Target, the transcriptional antiterminator Rof from an Acidobacteriota bacterium: MTADRYQPISCDYHDQLEEAALHRKQIELEFELEGVPQKERGTIADVFTRQGAEFVKFVAPSGPVEIRLDQIISMREATERDPR

Starting nanobody (VHH): QLQLVESGGGLVQAGGSLRLSCTASGSAFSMGWFRQGPGKEREFVASILNATSNIYYVDSVKGRFTISRDNAKNTLYLQMNSLKSEDTAVYYCAALTFSPGTSELHWGKGTRVTVSS

In silico complex, binder last:
Amino acid sequence: MTADRYQPISCDYHDQLEEAALHRKQIELEFELEGVPQKERGTIADVFTRQGAEFVKFVAPSGPVEIRLDQIISMREATERDPR
Amino acid sequence: QLQLVESGGGLVQAGGSLRLSCTASGSAFSMGWFRQGPGKEREFVASILNATSNIYYVDSVKGRFTISRDNAKNTLYLQMNSLKSEDTAVYYCAALTFSPGTSELHWGKGTRVTVSS
């Protein structure tokens, strides 16, 4: 069985991820890890490339995780007041 | 290797309830349930994050199934209510773990659920 093929995400999603990382936005991310979907609020600490695929480093209460961009199900900015 | 042992499967009438259990030999980043119906591919059912207890369900089970965890017993549960014939499947416990530079999905042996009409 061959490794999963990376499928590039849309430019809009890529721009949203980079903006969220740049501004340290609190986001709600639905994502898969090893085929397991989950949802958590956190921040994107980095967007990087590894072996021809792009990843985010997502920092959340469950700990930091690296998520391949084509495994992101949805992203939205958290709807809470920023006390700072 | 993380060991996962499911139990609680059986025969139940449509509209009935069944509770599955999965005992894990250690902790994981997240745990969940998958199922494989006759002639179908394995599909995701529900997951729960270990640290936060955040939960994710596939749409077809929302409102009917409840995933939960007892950290003291290292046991994952799936409460299945309002069961339908399409819920007939072998149910698998799964756990996602991390090591430096890698992640791994562990599977139990499965427990069979049959929903009769």

The site on Rof comprised two neighbouring segments: E30 to E40, where two strands were joined by a turn at E34 and G35, and the loop from P61 to P64 leading into V65. It mixed nonpolar side chains, such as L33, V36, P37 and V65, with polar and charged ones, such as E34, Q38 and E40. The nanobody met this surface with CDR1 (F29, S30), CDR2 and its flanks (S47, L49, A51, T52, N54, Y56), CDR3 (L96, F98, S103, L105) and framework residues F34 and F44. Numbering is sequential along each chain and follows no antibody scheme.

All structures and effects described here were computed, and none was confirmed by experiment. Each variant was made from the running best, initially the starting nanobody, and compared with it.

## Variant 1: L96Y

The CDR3 substitution L96Y was predicted to be strongly harmful. Leucine had rested against target L33 and E34, whereas with tyrosine the model could not place the nanobody with confidence. The longer, rigid ring may have been too large for the space beside the turn.

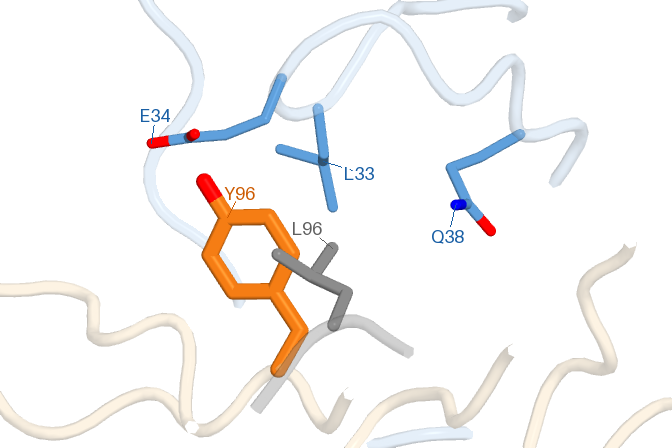
L96Y near target L33, E34 and Q38, with the old side chain in gray, the new one in orange and target residues in blue. Dashes in these pictures mark polar contacts in a single prediction; the text counts only contacts that most of the models share.

## Variant 2: S47T

With S47T, at the base of CDR2, the nanobody was far less likely to bind, by the model. Serine had formed a hydrogen bond to the backbone of target P37, and the variant gave no reliable binding arrangement. Threonine retains the hydroxyl, so its added methyl group may have prevented a close approach to that backbone.

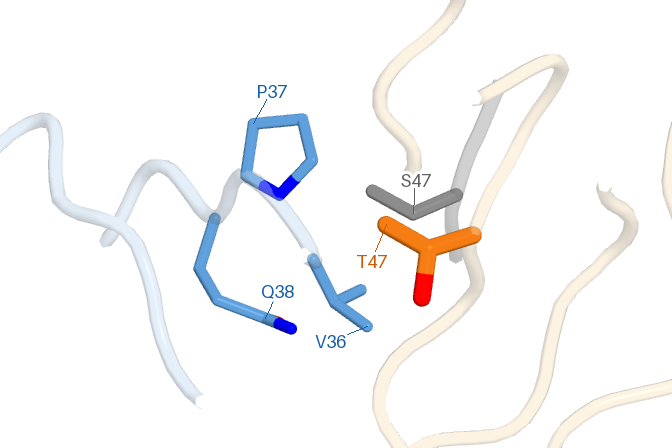
S47T beside target V36, P37 and Q38.

## Variant 3: F29Y/S30T

The CDR1 pair F29Y/S30T was predicted to be helpful, and this variant became the running best. Y29 lay against target L33, S62 and V65 as phenylalanine had, and T30 kept the hydrogen bond to target Q38. Both substitutions preserved the original chemistry, an aromatic ring at one position and a small hydroxyl side chain at the other. The unchanged contacts did not explain the gain, and neither substitution could be credited alone.

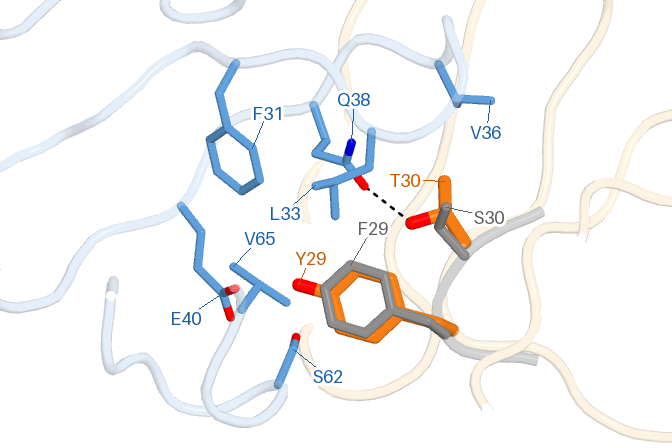
F29Y/S30T with target L33, Q38, S62 and V65 among the surrounding residues.

## Variant 4: T52Y

T52Y, in CDR2, made binding much less likely, by the model. Threonine had touched target P61, but the tyrosine variant could not be positioned reliably. Although aromatic rings often stack well on proline, this position may have lacked the room or orientation for one.

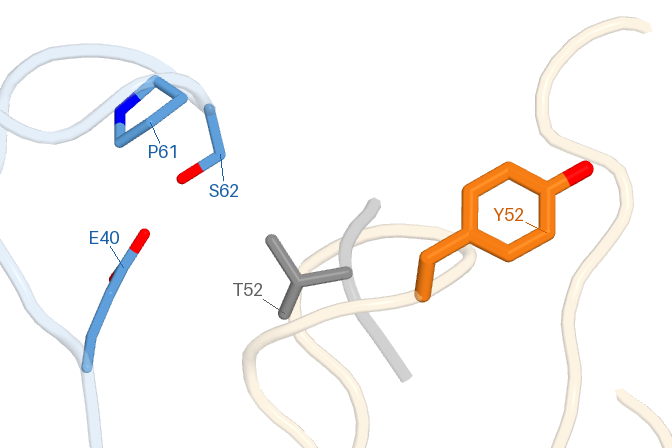
T52Y near target E40, P61 and S62.

## Variant 5: Y29D

The model rated Y29D, in CDR1, as highly harmful. Where tyrosine had spanned target L33, S62 and V65, aspartate only grazed S62. New contacts from binder A51, L96 and F98 to target P61, V36 and S62, respectively, did not compensate. A short, charged side chain was probably a poor cover for the nonpolar surface of L33 and V65.

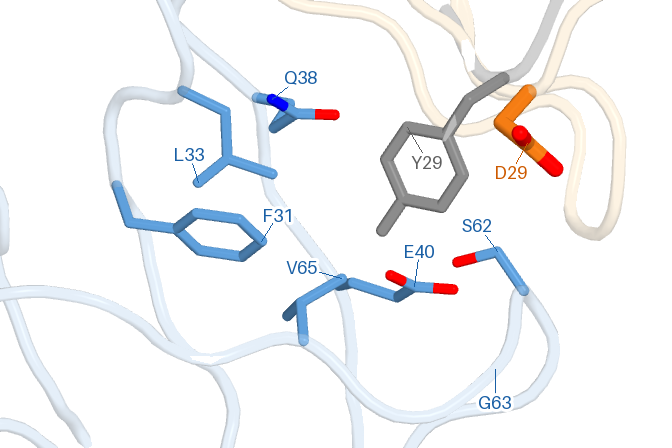
Y29D and nearby target residues, including L33, E40, S62 and V65.

## Variant 6: T30R

T30R, also in CDR1, was predicted to be harmful. The hydrogen bond to target Q38 gave way to a salt bridge with target E40 and a hydrogen bond to target S62, and the nanobody sat differently on Rof. Arginine's length may have forced that shift, so that an attractive charge pair came at the expense of the overall fit.

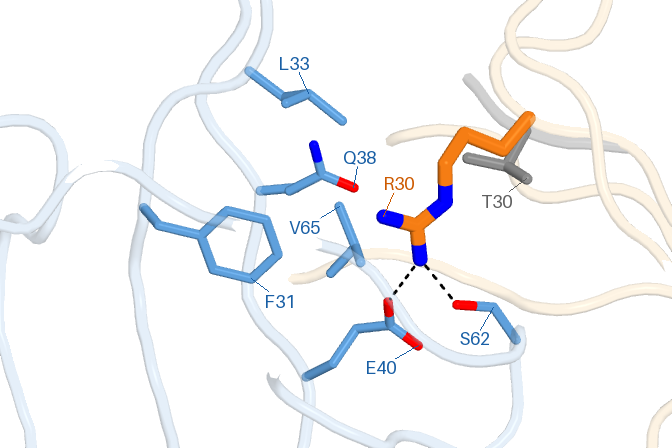
T30R near target Q38, E40 and S62, with the old binder laid onto the new pose.

## Variant 7: N50V

The CDR2 substitution N50V made the nanobody more likely to bind, by the model, and was carried forward with F29Y/S30T. Neither asparagine nor valine touched the target consistently, so direct contacts offered no explanation. Valine may have favored a loop shape that suited its neighbours in the binder, L49 and A51, both of which did reach Rof.

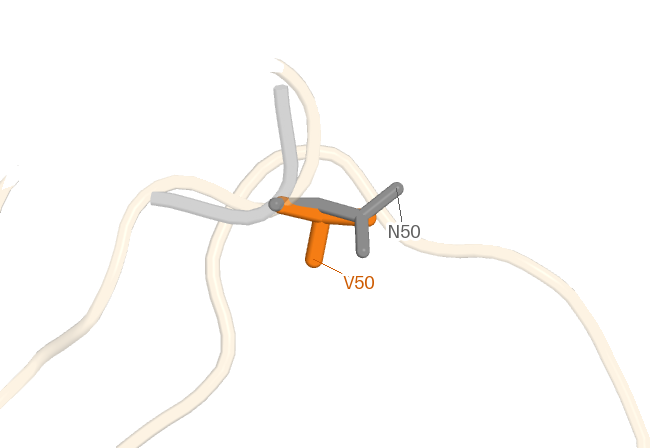
N50V, with no target residue close enough to be drawn.

## Variant 8: T30L/L96F

Combining T30L in CDR1 with L96F in CDR3 was predicted to be very harmful. T30 had hydrogen-bonded to target Q38 and L96 had contacted target L33 and E34, but the variant yielded no dependable complex. A leucine side chain cannot make that hydrogen bond, and phenylalanine may have crowded position 96, as suspected for tyrosine. Either or both could have been responsible.

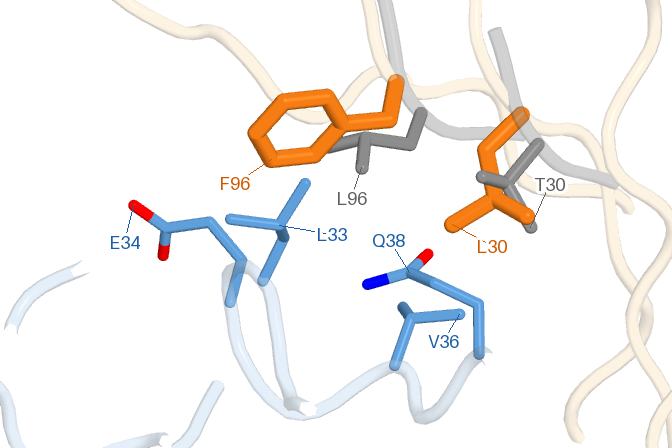
T30L/L96F with target L33, E34, V36 and Q38.

## Variant 9: A51G/L105I

A51G/L105I, spanning CDR2 and CDR3, left the nanobody far less likely to bind, by the model. G51 lost alanine's contact with target S62, while I105 kept leucine's contact with target E34 but no longer reached V36. Binder Y29 also parted from target V65, although binder Y56 gained a hydrogen bond to target E30. The fit appeared to loosen on both segments of the site, but this variant could not apportion the effect.

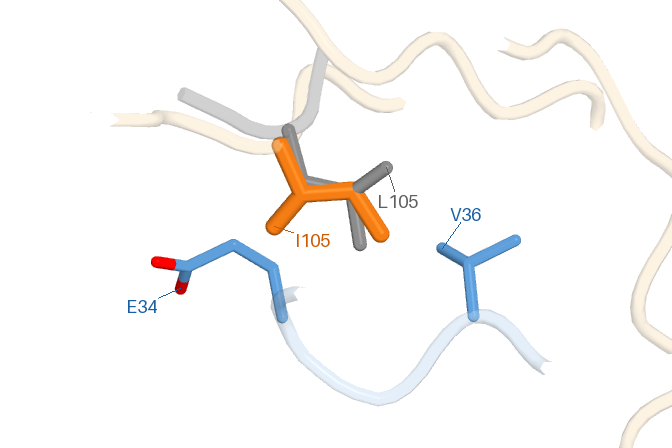
L105I beside target E34 and V36.

## Variant 10: T30N/L49S

The prediction for T30N/L49S, in CDR1 and CDR2, was one of severe harm. In the running best, T30 bonded to target Q38 and L49 lay across target Q38 and E40; with both replaced, the nanobody's placement became uncertain. Asparagine holds its polar groups differently from threonine, and serine lacks most of leucine's surface. Both could have disturbed the fit around Q38, and their effects were not separable.

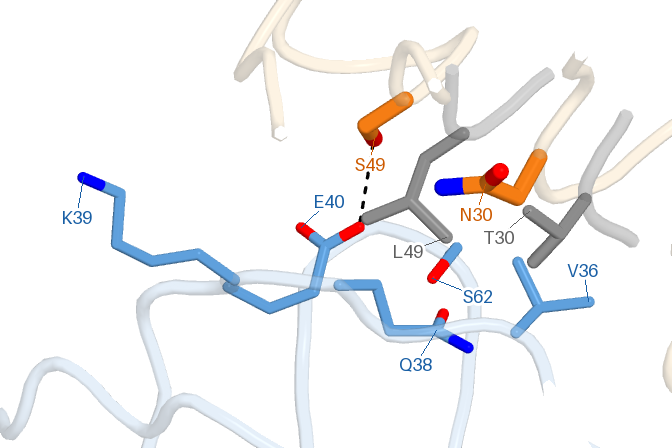
T30N/L49S near target V36, Q38, K39, E40 and S62.

## Variant 11: A51G

A51G on its own was predicted to be strongly harmful. Alanine's contact with target S62 dwindled to a marginal one, and binder Y29 again lost target V65. Removing the methyl group may have left a gap or made CDR2 too flexible. This substitution was therefore sufficient for a loss like that of variant 9, leaving the effect of L105I alone unknown.

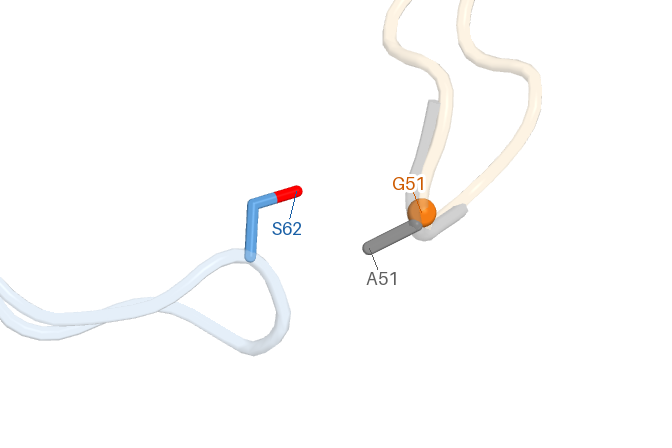
A51G beside target S62.

## Variant 12: N54Y

By the model, the CDR2 variant N54Y was much less likely to bind. Asparagine had hydrogen-bonded to the backbone of target K39, and tyrosine both bonded to K39 and leaned against it. Elsewhere, binder Y29 left target L33 for Q38 and a hydrogen bond to E40, and binder T30 picked up target V36. Binder S47 lost its bond to the target P37 backbone, and binder L49 lost target Q38. Accommodating the ring seemed to enrich one local contact while displacing others across the interface.

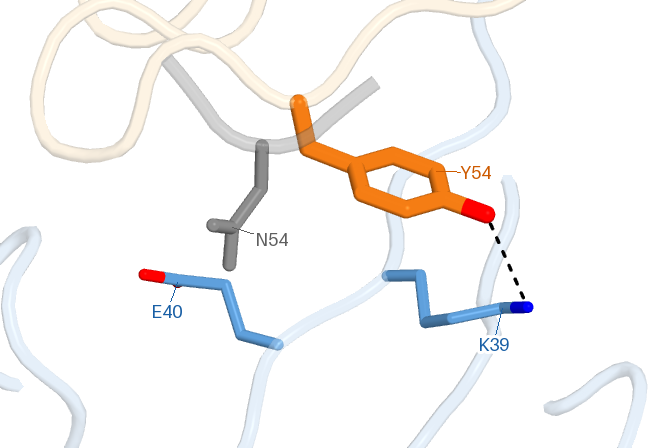
N54Y with target K39 and E40.

## Variant 13: T30S/F98I

T30S/F98I, which restored the starting serine in CDR1 and altered CDR3, was predicted to be helpful. It became the running best, retaining Y29 and V50. S30 kept the hydrogen bond to target Q38, and I98 met target V65 as phenylalanine had. A compact aliphatic side chain may have fitted that valine better, but the contact partners were unchanged and the gain could not be assigned to either substitution.

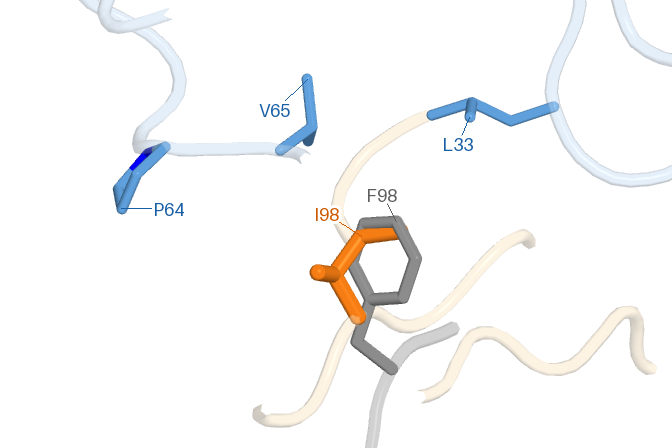
F98I near target L33, P64 and V65.

## Variant 14: S53G

S53G, in CDR2, was predicted to be harmless, with about the same outcome as the running best, and was not carried forward. Neither residue made a persistent contact with the target. That may be why glycine was tolerated here but not at binder position 51, where alanine touched Rof.

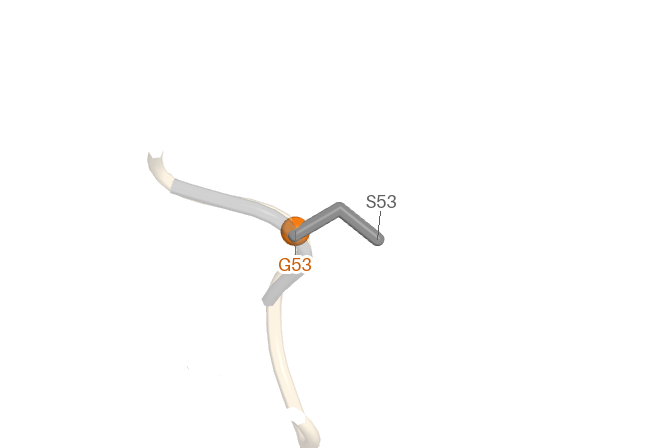
S53G, with no target residue near enough to appear.

## Variant 15: Y29D

Applied to a running best that now carried V50, S30 and I98, Y29D was again predicted to be highly harmful. Tyrosine's contacts with target L33, S62 and V65 disappeared, and aspartate found no stable partner. Binder S30 lost its hydrogen bond to target Q38, and binder S103 fitted less closely against target E34, although binder I98 gained target L33. The similar outcome in two backgrounds supported a need for a large, mostly nonpolar side chain here.

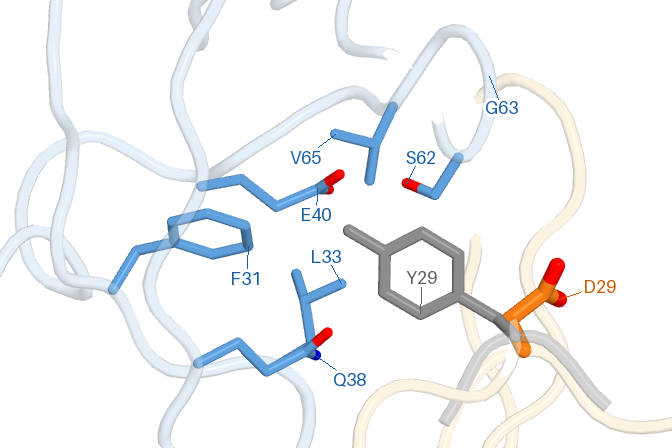
Y29D among target residues including L33, Q38, S62 and V65.

## Variant 16: L49H

The CDR2 substitution L49H made binding far less likely, by the model. Leucine had covered target Q38 and E40, whereas histidine touched only E40, to which it also hydrogen-bonded. Binder Y29 likewise bonded to E40 while losing target L33 and V65, and binder T52 separated from target P61. As with N54Y, polar contacts to E40 appeared to be a poor exchange for the original nonpolar fit.

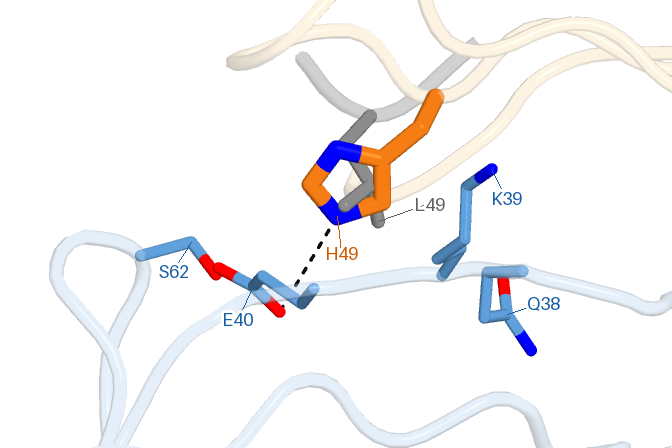
L49H near target Q38, K39, E40 and S62.

## The resulting design

The overall best was variant 13, which differed from the start by F29Y/N50V/F98I. It was far more likely to bind than the starting nanobody, by the model, and its interface was predicted with confidence.

Final nanobody: QLQLVESGGGLVQAGGSLRLSCTASGSAYSMGWFRQGPGKEREFVASILVATSNIYYVDSVKGRFTISRDNAKNTLYLQMNSLKSEDTAVYYCAALTISPGTSELHWGKGTRVTVSS

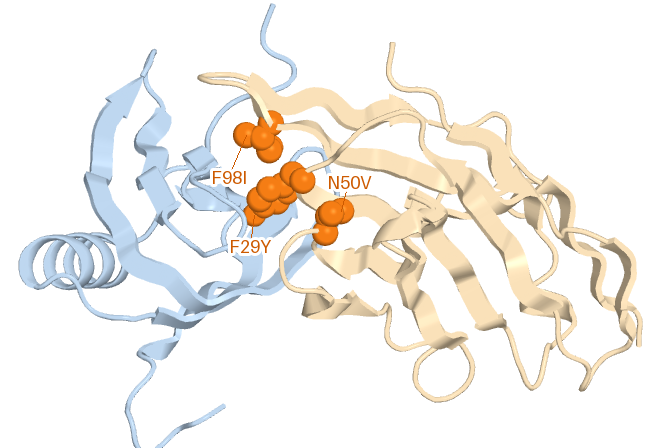
The whole final complex, with Rof in pale blue, the nanobody in pale orange and the side chains from F29Y/N50V/F98I as orange spheres.

## What the predictions favored against Rof

The predictions favored a binder that covered the nonpolar parts of both target segments. An aromatic residue at binder position 29, tyrosine in the best design, bridged target L33, S62 and V65, and a hydrophobic residue at 98, isoleucine in that design, also met V65. Binder L96 and L105 lay around the turn from target L33 to V36, and binder L49 covered target Q38 and E40. Small side chains at binder A51 and T52 fitted against target S62 and P61, while valine was preferred to asparagine at 50 without a lasting contact.

Short polar side chains suited the hydrogen-bonding positions: serine or threonine at 30 for target Q38, serine at 47 for the target P37 backbone, and asparagine at 54 for the target K39 backbone. Binder F34 and F44 rested on target V36 and P37, and binder Y56 and S103 bonded to target E30 and E34, but these positions were never varied.

The predictions argued against tyrosine at 52, 54 or 96, branching at 47, glycine at 51, aspartate at 29, arginine at 30 and histidine at 49. Every variant that gained a polar bond to target E40 also lost existing contacts and fared worse, so the model favored modest substitutions that preserved the original fit.